# Fitting a nanobody to a HicA toxin

This site on a bacterial HicA family toxin, from a type II toxin-antitoxin system, mixes greasy side chains with loops rich in polar backbone groups. How can a nanobody cover the former without leaving the latter short of hydrogen bonds? Structures and effects on binding here are computed, presumably reasonable guesses rather than measurements.

Target: MNQKTYNDVISGKSDNNINFSDFCNLIVDLGFSFKGQKGSHKSYYHNGINERMTVQNANSKAKGYQVRQLRNIINKHSL

Starting nanobody: QVQLVESGGGLVQAGGSLTLSCVASGRTDSISIMGWFRQAPGKEREFVAAIITLSGNPNYADSVKGRFTISRDDAKNTVYLQMNSLKPEETAVYYCAAREKLSPDYSPEDFDYWGQGTQVTVSS

Computed backbone of the complex, before any changes:
């Protein structure tokens, strides 16, 4: 489990500096299943909480608004 | 793959307290939820409490909320259940359980690993 990336997402202090691979690994650690990739976009779905994430690699980093989206999902469902 | 070992069960008077421990070993980095279930004689196994390993967020069955506290020591892969104000109807075998997939469903069939159980007996 990627504790450092989880803490970085939750803190809100690193939103523009999250490694993309670590971000995708965290999404899976949080119970999302990979659903497919179209170009630079990876899509994930969490069946247990009915939430979706579509994410893009931006120069080896996650996009800040997608980091905020994941933080909102974590907070909404108390993950 | 993952082994769970409970300890701390025993005999206690009604209104008393006990602390249960569960030590996880093996591939523990894959565990998303650790928790406790219990089974009284002639009854189905029921959810008691669980903790999410990444966040530390707990969840409790309504019947124990406010009296039981679950906590985790990350460094030791150990989960504790502090049980206060115990009632005779809480006499049961208490099982540690763990689950790889993070989901808010706490049905016994969704948990992947189980301890052998520890007996808790609450006398009136």
């Amino acid at each position: 489990m990627n504790q450092k990336t989880y803490n970085d997402v939750i803190s809100g202090k690193s939103d523009n500096n999250i490694n993309f691979s670590d971000f995708c690994n965290l999404i899976v650690d949080l119970g999302f299943s990979f659903k497919g990739q179209k170009g630079s976009h990876k899509s994930y779905y969490h069946n247990g909480i009915n939430e979706r994430m579509t994410v893009q690699n931006a120069n080896s980093k996650a996009k800040g608004y997608q980091v905020r989206q994941l933080r909102n999902i974590i907070n909404k469902h108390s993950l | 793959q993952v082994q769970l070992v409970e300890s701390g069960g025993g005999l206690v008077q009604a209104g008393g307290s006990l602390t249960l421990s569960c030590v996880a070993s093996g591939r523990t980095d894959s565990i998303s939820i650790m928790g406790w279930f219990r089974q009284a004689p002639g009854k189905e196994r029921e959810f008691v409490a669980a903790i999410i390993t990444l966040s530390g967020n707990p969840n409790y069955a309504d019947s124990v909320k406010g009296r039981f506290t679950i906590s985790r020591d990350d460094a030791k892969n150990t989960v504790y259940l502090q049980m206060n104000s115990l009632k005779p109807e809480e006499t049961a075998v208490y099982y540690c359980a763990a689950r790889e997939k993070l989901s808010p469903d706490y049905s016994p069939e969704d948990f992947d690993y189980w301890g052998q159980g520890t007996q808790v007996t609450v006398s009136s």

Numbering runs sequentially along each chain. Swaps are always in the binder, and target residues are marked as such.

## Trial 1

Q: In CDR3, K101 hydrogen-bonds to the backbone of target G31, while D105 has no steady contact. Would you expect K101S with D105R to destabilise the complex?

A: Yes, it is likely much less stable. The binder finds no convincing placement. Serine may be too short to replace lysine's bond, though either swap could be responsible.

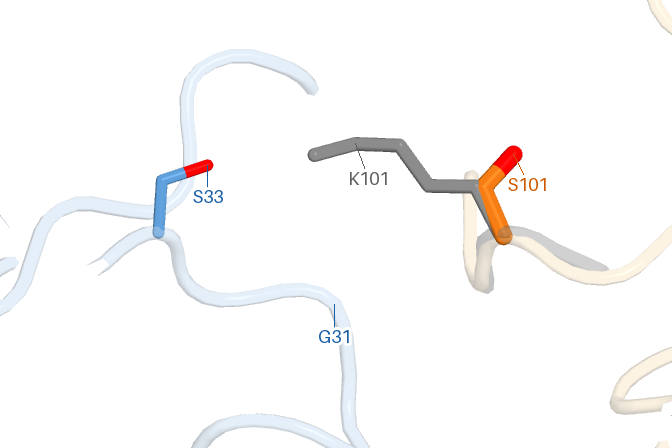
K101S overlaid on the earlier pose near target G31 and S33, with old side chains gray, new ones orange and target residues blue. These views use one predicted model apiece and draw its polar contacts as dashes; only those that persist from model to model count as bonds in the text.

## Trial 2

Q: T53 grazes target M1 and Q3, and R99 has no steady partner. L102 rests on target L30 and L79, its backbone bonding to target H46. Do T53I, R99L and L102Y compromise binding?

A: Yes, severely, by prediction. No reliable pose emerges. Tyrosine might crowd leucine's niche, but the swaps cannot be separated.

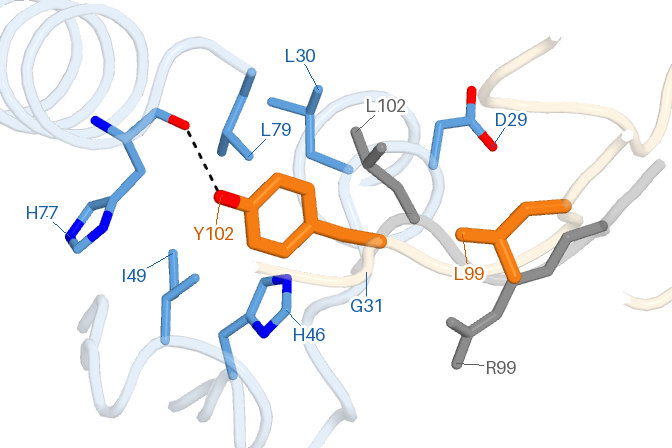
L102Y and R99L, with target residues including L30, H46 and L79.

## Trial 3

Q: S103 brushes target H46 and G48, and D105 has no lasting contact. Are S103T and D105R worth making?

A: Probably not; binding is predicted to fall. T103 lies against target G48, R105 bonds to that glycine's backbone, and P104 reaches target L79. However, binder D29 loses its backbone bond to target M1. Added contacts need not mean a better complex.

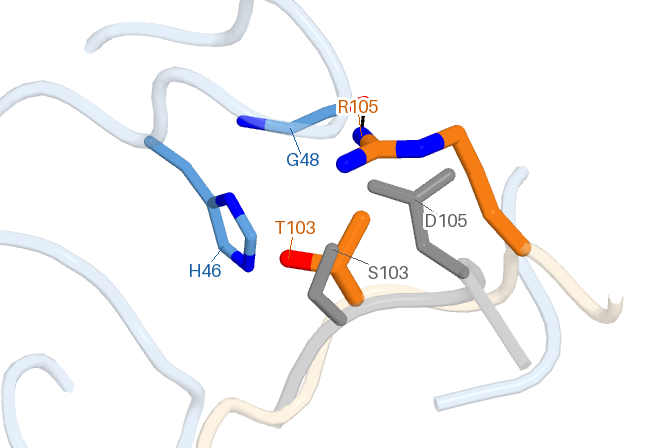
S103T and D105R beside target H46 and G48.

## Trial 4

Q: S107, in CDR3, does not steadily touch the target. Can you tell whether S107G damages the interface?

A: Yes, binding likely suffers greatly. The pose becomes uncertain, which contacts do not explain. Glycine may make the loop too flexible.

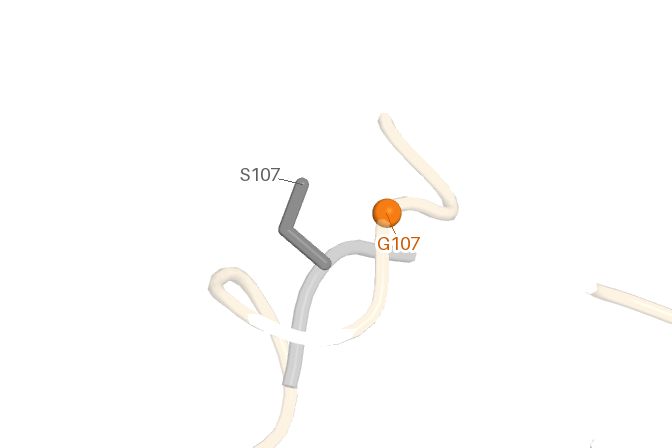
S107G, with no target residue close enough to draw.

## Trial 5

Q: Does D105R alone, replacing an aspartate with no steady partner, reduce affinity?

A: Yes, predicted affinity drops sharply. No dependable placement remains. Reversing the charge may disturb CDR3 in this sequence, and this swap alone could account for trial 1.

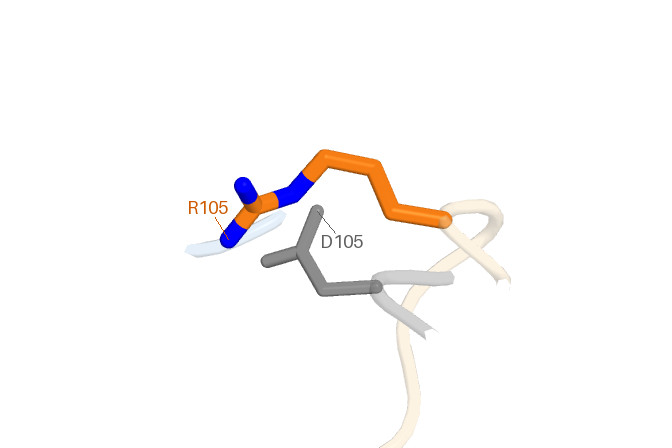
D105R, with no target residue within drawing range.

## Trial 6

Q: T53 and S103 touch the target only lightly, while P104 sits against target I49. Would you expect T53Y, S103G and P104K to destabilise the complex?

A: Yes, a large destabilisation is predicted. The binding position is unresolved. Adding glycine while removing proline could loosen CDR3, though the bulky tyrosine is also a suspect.

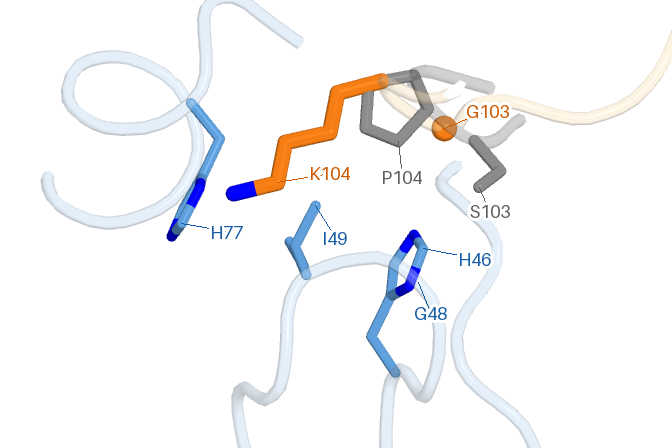
P104K and S103G near target H46, G48, I49 and H77.

## Trial 7

Q: In CDR2, I52 meets target L79. L54 nestles against target M1, Q3 and Y6, with a backbone bond to Q3. Do I52N and L54M compromise binding?

A: Yes, heavily, in the prediction. No trustworthy pose is found. Polar asparagine is plausibly a poor partner for leucine, and methionine may fit less snugly.

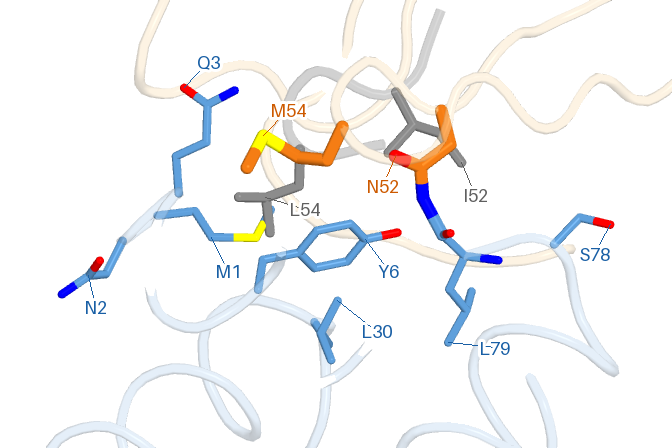
L54M and I52N, with target residues including M1, Q3, Y6 and L79.

## Trial 8

Q: I33 in CDR1, and S107 and D110 in CDR3, all lack steady target contacts. Are I33V, S107A and D110Y worthwhile?

A: Probably not; a steep fall in binding is predicted. The binder has no clear placement, and contacts offer no explanation. As in trial 4, the hydroxyl of S107 is gone, so it may support the loop.

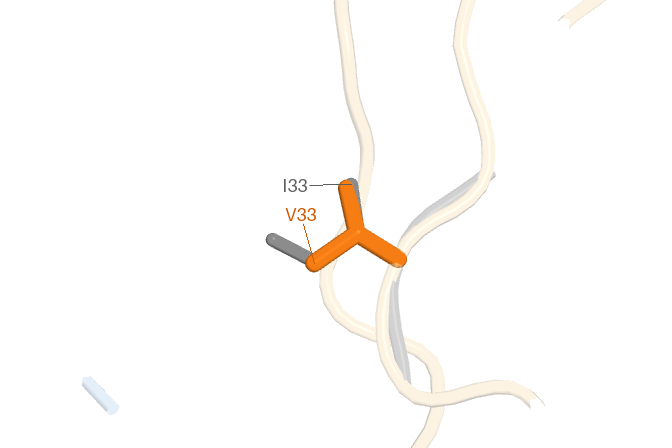
I33V overlaid on the earlier pose, with no target residue near enough to show.

## Trial 9

Q: P104 leans on target I49, and D105 has no regular partner. Would you say P104K with D105R damages the interface?

A: Yes, binding likely suffers. K104 lies against target L79 instead of I49, while R105 finds no steady contact. The loop may pay for extra positive charge with little return.

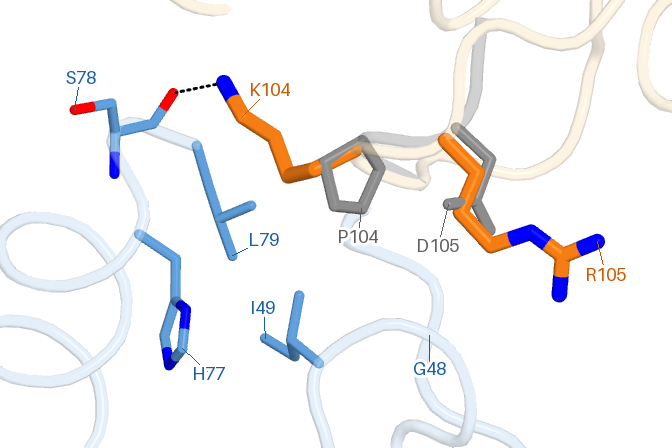
P104K and D105R, with target G48, I49, H77, S78 and L79.

## Trial 10

Q: N57, in CDR2, hydrogen-bonds to the backbone of target S78. Does N57L reduce affinity?

A: Yes, modelled affinity falls greatly, and the pose is no longer credible. Leucine is similar in size but has no side-chain group for hydrogen bonding, so the amide probably matters.

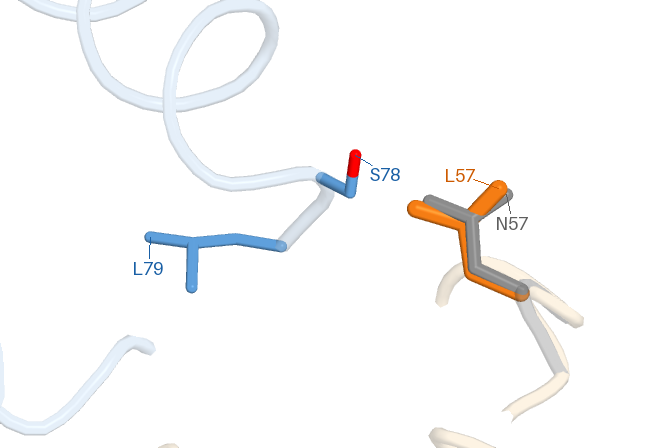
N57L overlaid on the earlier pose beside target S78 and L79.

## Trial 11

Q: T53 skims target M1 and Q3, and K101 bonds to the backbone of target G31. Would you expect T53S with K101S to destabilise the complex?

A: Yes, it is likely far less stable. No settled pose appears. Both variants carrying K101S fare badly, suggesting that lysine's reach or charge matters, though neither isolates it.

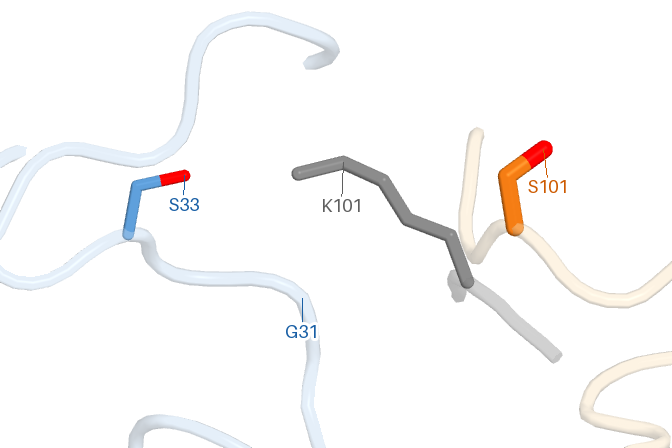
K101S near target G31 and S33.

## Trial 12

Q: R99 has no steady target contact, and P104 rests on target I49. Do R99Q and P104K compromise binding relative to the best design so far?

A: No, an improvement is predicted, and both are carried forward. K104 spans target I49 and L79 and bonds to the backbone of target H77. K101 gains a bond to the backbone of target F32, while L102 leaves target L79.

Lysine offers a greasy stem and a polar tip, which seems to suit this spot. Yet P104K also appears in the setbacks of trials 6 and 9, so context probably matters. Q99 has no steady contact and may act indirectly.

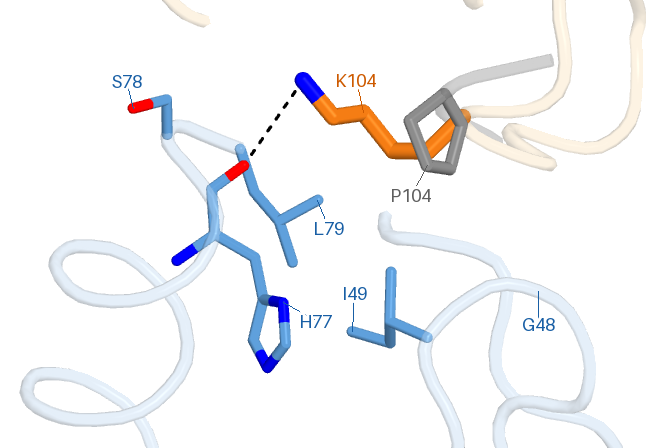
P104K with target G48, I49, H77, S78 and L79.

## Trial 13

Q: L54 covers target M1, Q3 and Y6. L102 meets target L30, and its backbone bonds to target H46. Are L54T and L102P worth trying?

A: Probably not; predicted binding falls a long way. The placement becomes unreliable. Threonine offers less greasy surface, and proline lacks a backbone NH, so either could undo an anchor.

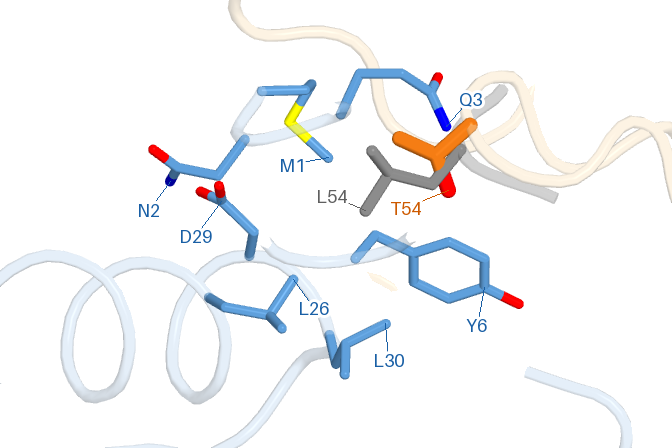
L54T overlaid on the earlier pose, with target residues including M1, Q3, Y6 and L30.

## Trial 14

Q: D105 still lacks a steady contact. With Q99 and K104 in place, can you tell whether D105R damages the interface?

A: No, it likely benefits binding, and it joins the best design so far. R105 only grazes target N47 and G48, and K101 loses its bond to target G31, so contacts hardly explain the gain.

This design differs from that of trial 9 only in having Q99, which therefore makes the predicted difference between them. Perhaps removing R99 lets the loop tolerate positive charge elsewhere.

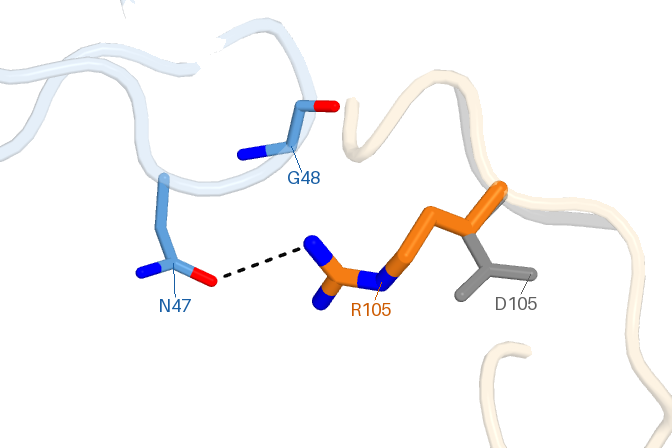
D105R beside target N47 and G48.

## Trial 15

Q: L102 touches target L30 and bonds to target H46. K104 bridges target I49 and L79 and bonds to target H77. Do L102M and K104S reduce affinity?

A: Yes, expected affinity is much lower. M102 keeps target L30 but loses the H46 bond, and S104 merely brushes target H46, I49 and L79. Binder D29 regains its backbone bond to target M1, apparently too little to compensate.

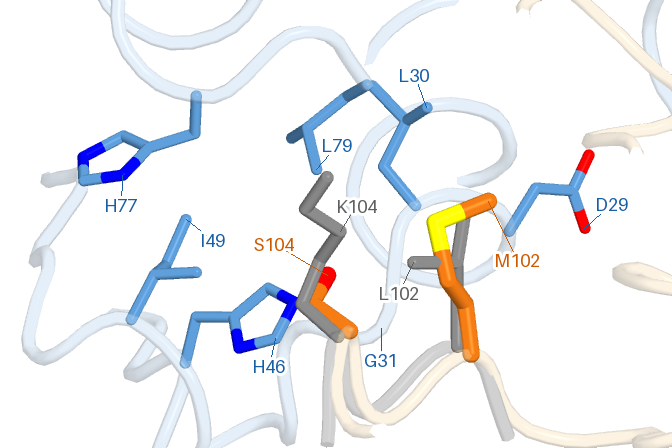
L102M and K104S, with target residues including L30, H46, I49, H77 and L79.

## Trial 16

Q: I33 and D110 have no steady target partners, and T53 lightly touches target M1 and Q3. Would you expect I33V, T53S and D110Y to destabilise the complex?

A: No, it is likely stabilised, and all three are kept. V33 and Y110 make no steady contact, S53 skims target Q3, and R105 now settles against target G48. The benefit may come through loop shape, with no single swap earning the credit. Unlike trial 8, this variant retains S107, but its background differs too.

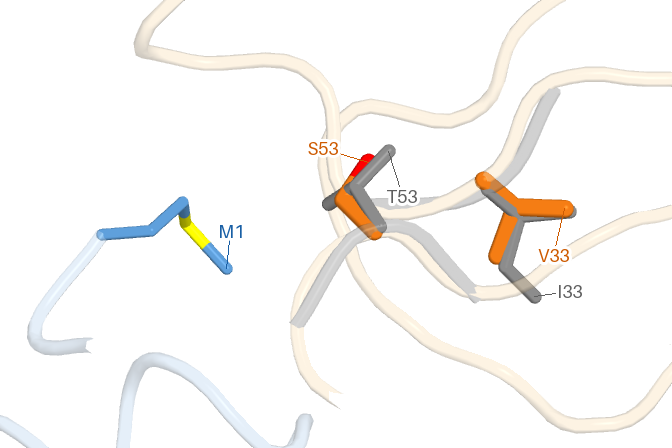
T53S and I33V, with target M1.

## Trial 17

Q: K104 lies across target I49 and L79 and bonds to target H77, while R105 rests on target G48. Do K104G and R105L compromise binding?

A: Yes, a large loss is predicted. L105 still meets target G48, but G104 only grazes target H46 and I49. As in trial 15, losing lysine's reach is a plausible cause, though it is not isolated.

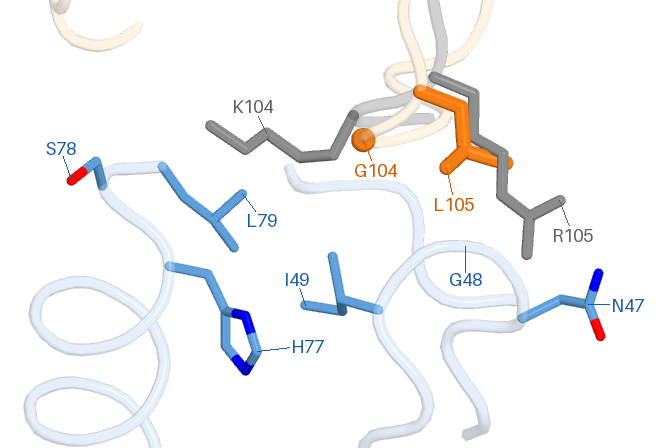
K104G and R105L, with target residues including G48, I49, H77 and L79.

## What the target wants

The overall best is the design from trial 16, carrying I33V, T53S, R99Q, P104K, D105R and D110Y. It is predicted to bind far better than the start, with a confidently modelled interface.

Final nanobody: QVQLVESGGGLVQAGGSLTLSCVASGRTDSISVMGWFRQAPGKEREFVAAIISLSGNPNYADSVKGRFTISRDDAKNTVYLQMNSLKPEETAVYYCAAQEKLSKRYSPEYFDYWGQGTQVTVSS

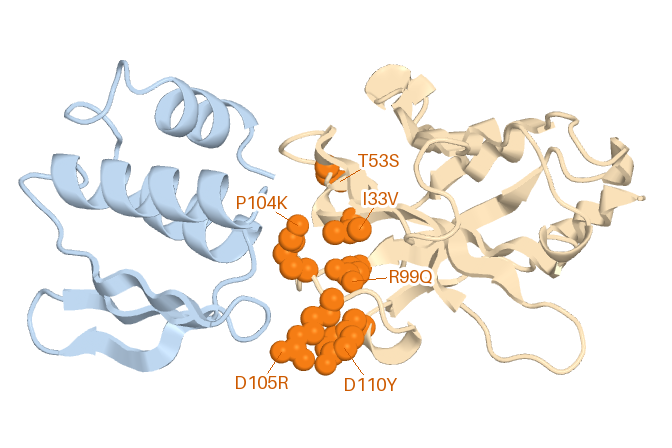
The final complex, with the target pale blue, the binder pale orange and changed side chains as orange spheres.

In CDR2, the predictions favor greasy I52 against target L79, and L54 against target M1, Q3, Y6 and L30. Polar S55 and N57 supply hydrogen bonds to the backbone of the target's last residues.

In CDR3, they favor long K101 bonding to target F32 and S33, and L102 covering target L30 with its backbone bonded to target H46. K104 should span target I49 and L79 and reach the backbone of target H77. R105, against target G48, is favored only in designs that also carry Q99 and K104.

The predictions discourage making position 57 greasy or putting glycine at 107. Less certainly, since those swaps come in groups, they discourage shortening either lysine or replacing I52, L54 or L102.